The starting design is a 65-residue minibinder of three helices, set against shikimate kinase from Methylococcaceae bacterium TMED69. Its first helix lies along the target and supplies most of the contacts, the second adds salt bridges, and the third touches lightly.

Target sequence: MLIKSVIGKVTKSITIIGPMGAGKTTVGLGLSRALGFDFIDMDKEIEKSTGAEISWIFEKEGETGFRKREKKLLNDLSRKVNIVVSTGGGIISDKENRETLKNFSTVFFLMCEPQTSLKRTKNDQNRPLLLNTNRLEKLKELYEKRKSAYSYTAHYTIDVNKMSSKAAINKILTVLKNGQS

Starting design: SDNIEDLELDELVDRINDNIGAPYELGMPPSAAIREEFRAIKRETDAAQDAGDLDELRRLLRRFD

This is the structural model for those sequences.
């Protein structure tokens, strides 16, 4: 009995990368349920393991401290099998992280343009709790900074600008089925 | 759809967490008062998620309006 498959015997872990607003956690959860894999949200896992909110880690240890914890967690996860991992948007900024992701998992980049990210982190209104009024330009700068790293790291790119999370999950499952022979 | 009324539970939670994280990722950390509001929203989101309470999650997401 053996190598019969839930989806053609997907044996490699899956990682979901992409910018804020791409739906990484929603897509990752859906994939984990369909595959029977454990789901790990890296940001939540860092909070759980430290007992501290991400915002507090940034305030007390800076971005450097957060990236160090992020890298350590990724290295630990890379030794696991049959997991789906959703990542923070900046995980791909570190070269070693990019190689770890590519080697231990099948990496899906949820491509989400800054205008779409703005809509999804603006919440349909013009009065967010955030006091910054130049968010689109900041999102554009961040995306430009990271897009080559996302593209390099990904085995597959899924354009989610006009696609529901459910459609993205189904497309990824189809890709995973076709990638097995 | 980006309409809050059309979003499902996982999507609502995902959007709330993205809104909390956005100022940090953009290098624009919020004031201490806003950080306290974010902490409260995060706790309420976890509770609403556990309860499957879509209306509460929509209310929480609208706090970012």
């Amino acid at each position: 009995m053996l190598i019969k498959s839930v989806i053609g015997k997907v044996t490699k872990s899956i990682t979901i990368i992409g910018p804020m607003g791409a739906g990484k956690t929603t897509v990752g959860l859906g994939l984990s349920r369909a595959l029977g894999f454990d789901f790990i949200d890296m940001d939540k896992e860092i909070e759980k393991s430290t007992g501290a909110e991400i915002s507090w880690i940034f305030e007390k240890e800076g971005e450097t401290g957060f990236r160090k914890r992020e890298k350590k967690l990724l290295n630990d996860l890379s030794r696991k099998v049959n997991i789906v991992v959703s990542t923070g948007g900046g995980i791909i900024s570190d070269k070693e992280n990019r190689e770890t992701l590519k080697n231990f998992s099948t990496v899906f980049f949820l491509m989400c343009e800054p205008q779409t990210s703005l809509k999804r982190t603006k919440n349909d209104q013009n009065r967010p709790l955030l006091l910054n009024t130049n968010r689109l330009e900041k999102l554009k700068e961040l995306y430009e900074k990271r897009k080559s790293a996302y593209s390099y790291t990904a085995h597959y790119t899924i354009d989610v600008n006009k696609m529901s999370s459910k459609a993205a999950i189904n497309k990824i499952l189809t890709v995973l089925k076709n990638g097995q022979s | 759809s980006d309409n809050i009324e059309d979003l499902e539970l996982d999507e609502l939670v995902d959007r709330i967490n993205d809104n909390i994280g956005a100022p940090y990722e953009l290098g624009m950390p919020p004031s201490a008062a806003i950080r306290e509001e974010f902490r409260a929203i995060k706790r309420e989101t976890d509770a609403a998620q556990d309860a499957g309470d879509l209306d509460e999650l929509r209310r929480l997401l609208r706090r970012f309006d």

All structures and effects described here are computed by modelling and comparing complexes, and none is measured. Each variant applies its swaps to the best design so far. Swaps always refer to binder residues, and the target's residues are marked as such.

The first variant combines p.Ile4Met and p.Asp18Leu, both in the first helix. Ile4 only grazes target Asn123, while Asp18 rests against target Met20 and hydrogen-bonds to the backbone of target Gly21. Carrying both swaps, the modelled complex appears less stable than the starting design, which is kept. Met4 finds no steady partner. Leu18 touches target Met20, Gly21, Arg120 and Thr121 but cannot make the hydrogen bond, and binder Asp14 loses its hold on target Thr25. These polar losses may explain the result, though the swaps are not tested separately.

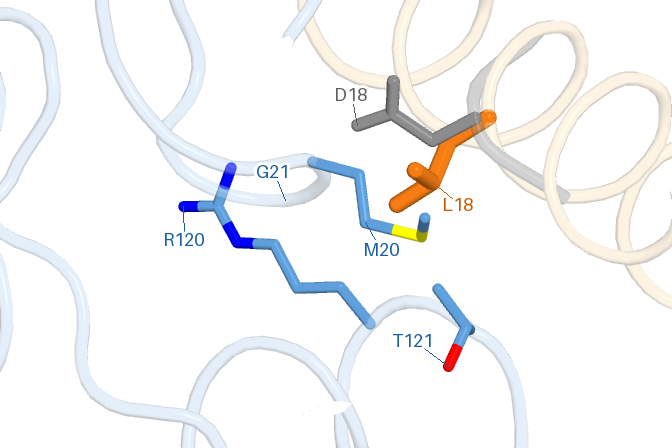
The p.Asp18Leu swap beside target Met20, Gly21, Arg120 and Thr121, with the old side chain gray, the new one orange and target residues blue. Each close-up shows one of several predicted models, with close polar atoms joined by dashes; a bond that most other predictions lack is treated as absent in the text.

Next come p.Ala22Gly and p.Arg35His. Ala22, in the first helix, sits against target Met20, and Arg35, in the second, forms a salt bridge with target Glu59. Compared with the starting design, the prediction is worse, and the pair is dropped. Both new residues merely brush the target. Glycine removes a methyl group and tends to loosen a helix, while histidine is shorter than arginine and usually uncharged, so either could be responsible.

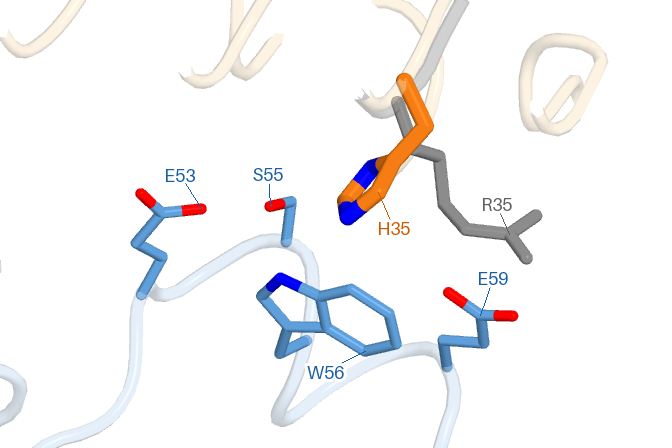
The p.Arg35His swap near target Glu53, Ser55, Trp56 and Glu59.

The swap p.Asn19Thr changes a first-helix residue lying against target Thr121. The predicted consequence is strengthened binding, and this becomes the best design so far. Thr19 touches both target Thr121 and Lys122. The binder's far end also gathers around that lysine, with Leu61 and Phe64 against it and Asp65 forming a salt bridge. A compact, branched side chain probably lets this target loop settle against the binder.

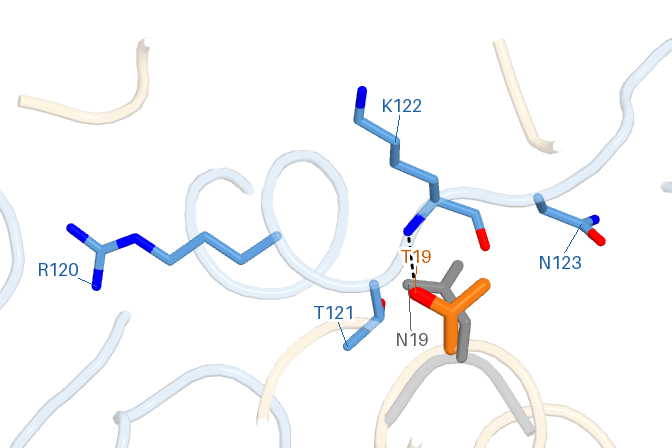
The p.Asn19Thr swap beside target Arg120, Thr121, Lys122 and Asn123.

Another variant pairs p.Ile4Glu with p.Thr19Tyr. Ile4 hardly reaches target Lys122, whereas Thr19 contacts both it and target Thr121. The pair leaves a much weaker predicted binder and is discarded. Tyr19 hydrogen-bonds to the backbone of both target residues, and Glu4 skims target Lys166, but binder Asp2 loses its salt bridges to target Lys119 and Arg120. The bulky ring may shift the helix, or the new charge may disturb its beginning.

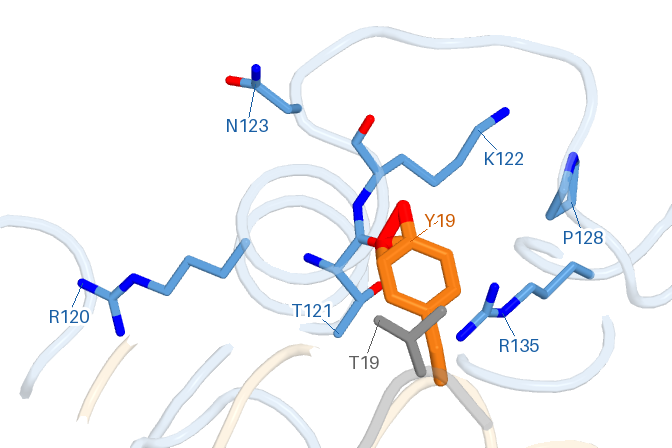
The p.Thr19Tyr swap among target Arg120, Thr121, Lys122, Asn123, Pro128 and Arg135.

In p.Tyr24Lys, the residue replaced is a first-helix aromatic resting on target Ser55. With lysine there, the complex is predicted to be less stable than the best design so far, so tyrosine stays. Lys24 reaches target Ser55 and Phe58, while binder Glu11 loses contact with target Thr26. A flexible, charged chain may cover this patch less well than a flat ring.

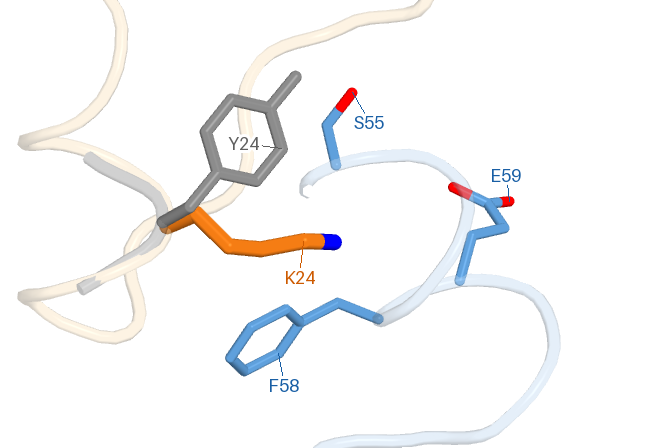
The p.Tyr24Lys swap near target Ser55, Phe58 and Glu59.

The swap p.Phe64Tyr adds a hydroxyl to the third-helix ring that leans on target Lys122. It compares unfavorably with the best design so far in the prediction and is not kept. Tyr64 still meets the lysine, but binder Thr19 no longer does. The hydroxyl gains no hydrogen bond to the target and may unsettle the local fit.

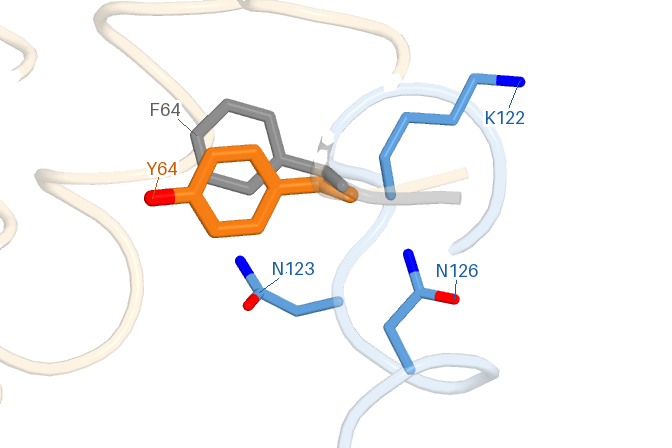
The p.Phe64Tyr swap near target Lys122, Asn123 and Asn126.

At the same position, p.Phe64Leu trades the ring against target Lys122 for a smaller hydrocarbon. The expected consequence is preserved binding, and Phe64 is retained. Leu64 only skims the target loop, and binder Thr19, Leu61 and Asp65 all lose the lysine. That cluster seems dispensable, so lost contact with target Lys122 cannot alone explain the tyrosine result, or the earlier gain from threonine.

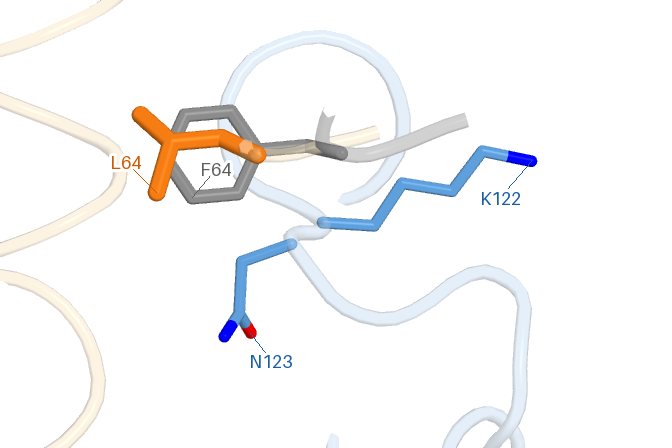
The p.Phe64Leu swap near target Lys122 and Asn123.

In the second helix, p.Asp46Ser removes a charge paired with target Lys44. It leaves a binder predicted to be about equally good, and the design stays unchanged. Ser46 has no lasting target contact. The salt bridge is probably worth little, as is common where water competes for the charges.

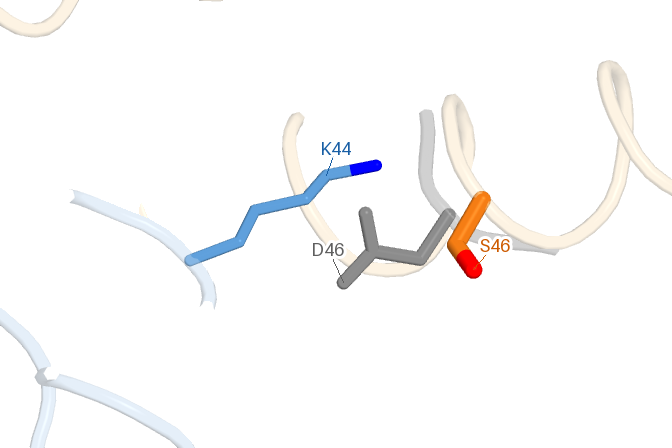
The p.Asp46Ser swap near target Lys44.

The next variant joins p.Thr19Gln and p.Asp65Gln. Thr19 lies against target Thr121 and Lys122, and the terminal Asp65 pairs with that lysine. Carrying both, the complex appears far less stable in the model, and neither is kept. The binder cannot be placed with confidence, so there are no new contacts to interpret. The Asp65 bridge disappeared harmlessly with Leu64, which casts suspicion on Gln19 without proving it the cause.

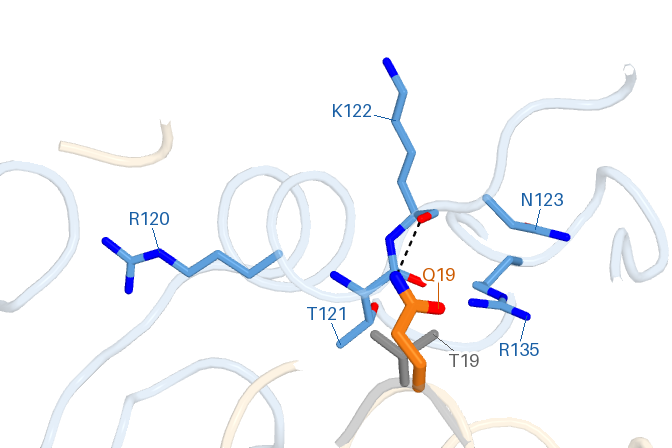
The p.Thr19Gln swap with target Arg120, Thr121, Lys122, Asn123 and Arg135.

With p.Ala22Met, a long side chain replaces the methyl that touches target Met20. Against the best design so far, the prediction is better, and the swap is carried forward. Met22 keeps that contact and extends to target Ser117, Leu118, Thr121, Asn123 and Leu139. Flexible and nonpolar, it likely fills a hollow that alanine leaves open, outweighing the loss of binder Asp2's bridge to target Lys119.

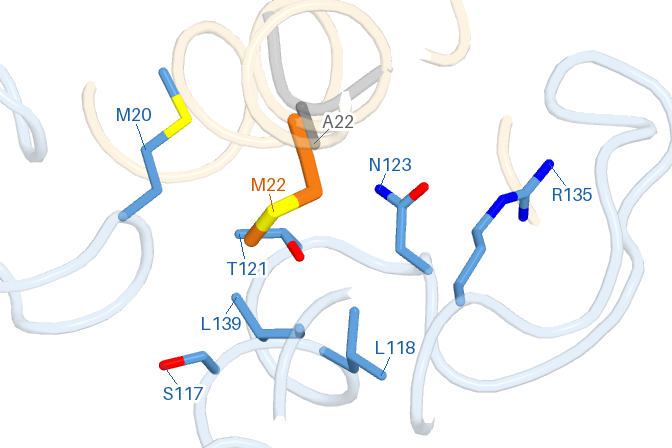
The p.Ala22Met swap among target Met20, Ser117, Leu118, Thr121, Asn123, Arg135 and Leu139.

Now p.Asp14Asn accompanies p.Met28Leu. Asp14, in the first helix, hydrogen-bonds to the backbone of target Thr25 and Thr26, and Met28, in the following loop, touches target Asn132 and Lys138. The predicted consequence is weakened binding, so both are set aside. Asn14 keeps the backbone bonds, and Leu28 contacts target Thr133 and Lys138. Backbone NH groups at the start of a helix often favor a negative charge, which asparagine lacks, but the leucine may also contribute.

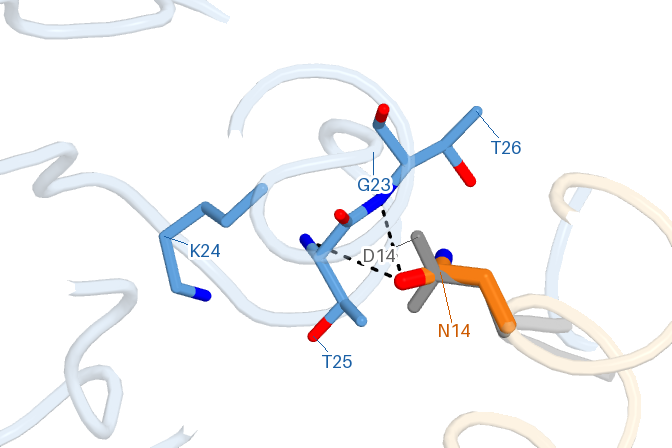
The p.Asp14Asn swap beside target Gly23, Lys24, Thr25 and Thr26.

The swap p.Asp18Tyr replaces the aspartate that touches target Met20 and bonds to the backbone of target Gly21. It leaves a far weaker binder in the prediction, and Asp18 stays. Tyr18 hydrogen-bonds to target Ser117 and touches target Met20, Gly21 and Thr121, yet the original backbone bond is gone, as is binder Asp14's bond to the target Thr25 backbone. The leucine variant shows the same losses, suggesting that this site wants a small, negative hydrogen-bond acceptor.

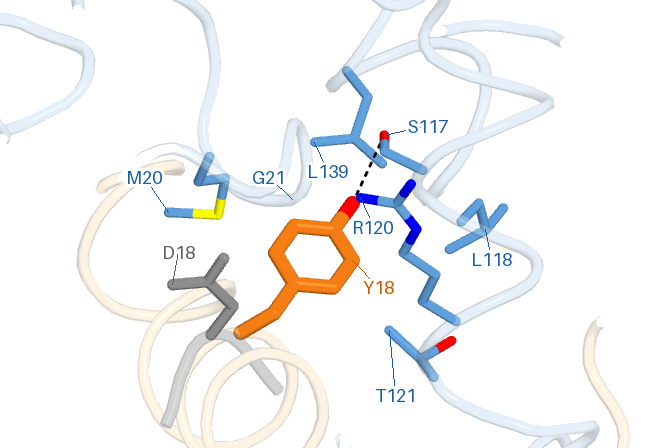
The p.Asp18Tyr swap among target Met20, Gly21, Ser117, Leu118, Arg120, Thr121 and Leu139.

With p.Thr19Asn, the original residue returns. Thr19 at this stage touches target Thr121 and Lys122 and hydrogen-bonds to the former's backbone. With asparagine, the computed complex is much less stable than the best design so far, so threonine remains. Asn19 touches only target Thr121, without the bond, and binder Met22 loses target Leu118 and Asn123. Threonine may therefore also help seat the methionine.

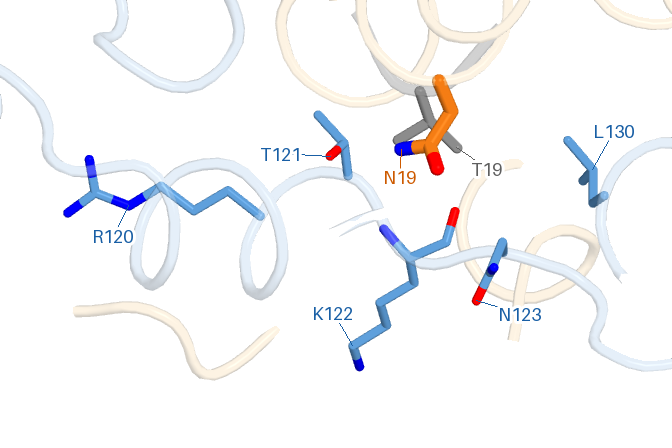
The p.Thr19Asn swap near target Arg120, Thr121, Lys122, Asn123 and Leu130.

Two first-helix swaps follow together, p.Asp10Ala and p.Gly21Met. Asp10 touches target Leu29, pairs with target Arg33 and bonds through its backbone to target Thr26, while binder Gly21 scarcely meets target Met20. The pair is predicted to improve on the best design so far, and both are adopted. Ala10 keeps the backbone bond, and binder Asp6 takes over the bridge to target Arg33. Met21 reaches target Ile54, Ser55 and Phe58. Covering that largely nonpolar patch is a plausible gain, and both new residues favor helices, so the credit cannot be divided.

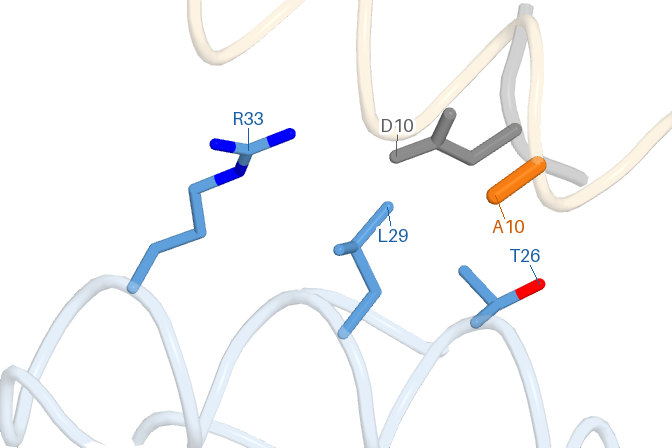
The p.Asp10Ala swap near target Thr26, Leu29 and Arg33.

The next pair is p.Met21Ser and p.Arg35Lys. Met21 covers target Ile54, Ser55 and Phe58, and Arg35 lies against target Glu59. The modelled consequence is weaker binding, and the pair is dropped. Lys35 forms a salt bridge with the glutamate, but Ser21 only grazes target Met20, and binder Tyr24 loses target Phe58 and Glu59. Uncovering the nonpolar patch seems the likelier cause, although neither swap is isolated.

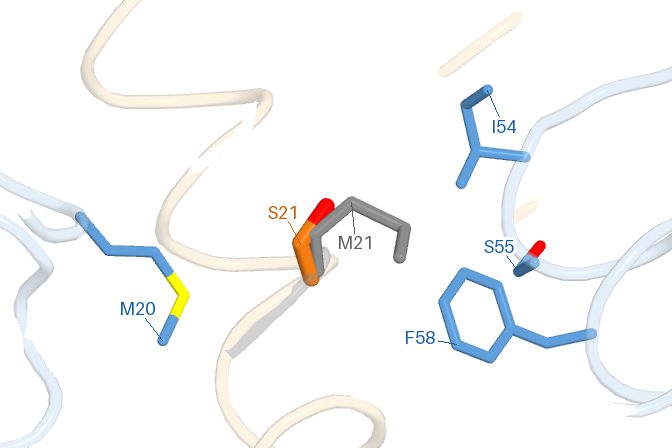
The p.Met21Ser swap near target Met20, Ile54, Ser55 and Phe58.

In the second helix, p.Ile34Gln alters a residue in only faint contact with target Leu129. It leaves a binder expected to be just as good, and is not adopted. Gln34 hydrogen-bonds to that leucine's backbone, while binder Asp18 loses target Thr121 and Thr19 loses target Lys122. The gains and losses may simply cancel.

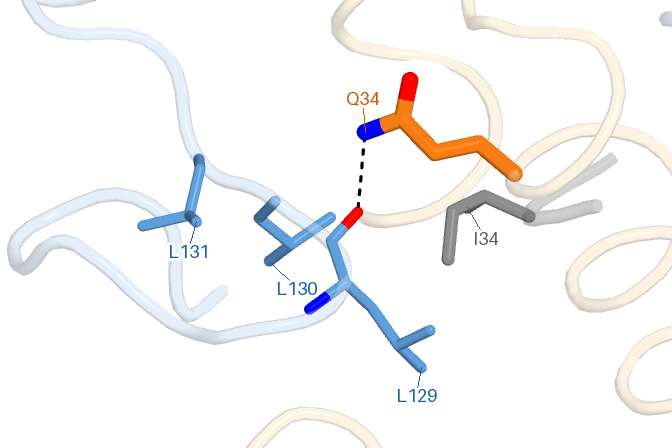
The p.Ile34Gln swap near target Leu129, Leu130 and Leu131.

The swap p.Met28Glu puts a charge on the loop residue lying against target Lys138. Carrying it, the modelled complex appears as stable as the best design so far, which keeps Met28. Glu28 forms a salt bridge with the lysine and a hydrogen bond with target Asn132. These may only repay the cost of drawing a charge out of water.

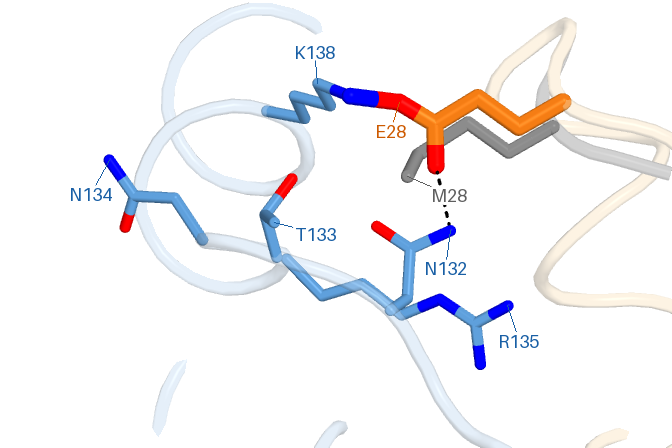
The p.Met28Glu swap near target Asn132, Thr133, Asn134, Arg135 and Lys138.

The best design overall carries p.Asp10Ala, p.Asn19Thr, p.Gly21Met and p.Ala22Met. It is predicted to bind far better than the starting design, with a confidently modelled interface.

Final design: SDNIEDLELAELVDRINDTIMMPYELGMPPSAAIREEFRAIKRETDAAQDAGDLDELRRLLRRFD

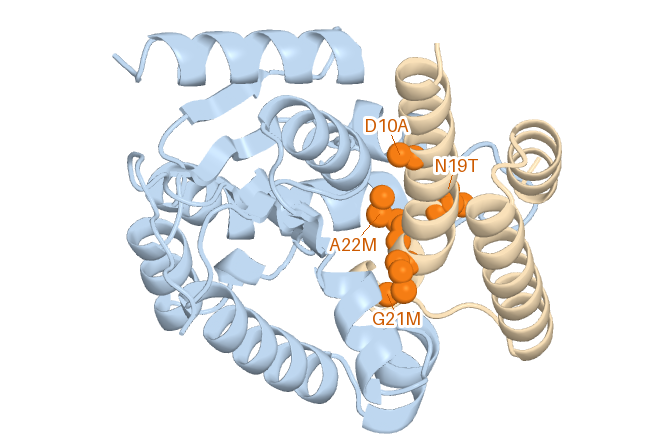
The whole final complex, with the target pale blue, the binder pale orange and the side chains that differ from the start as orange spheres.

The predictions favor a binder whose first helix carries the interface. They favor aspartate at position 18, bonding to the backbone of target Gly21, and probably at 14, bonding to target Thr25 and Thr26. Position 19 does best with compact threonine against target Thr121. Position 22 suits a long nonpolar side chain reaching target Met20 and Leu139, and position 21 probably suits another over target Ile54 and Phe58, with alanine accepted at 10 and tyrosine preferred to lysine at 24.

The predictions argue against bulky replacements at 18, asparagine and probably larger residues at 19, and tyrosine at 64, and less firmly against shrinking 21 or 22. Adding or removing polar contacts at 28, 34 and 46 changes little, so the computed advantage appears to lie in keeping the backbone hydrogen bonds while filling the nonpolar spaces beside them.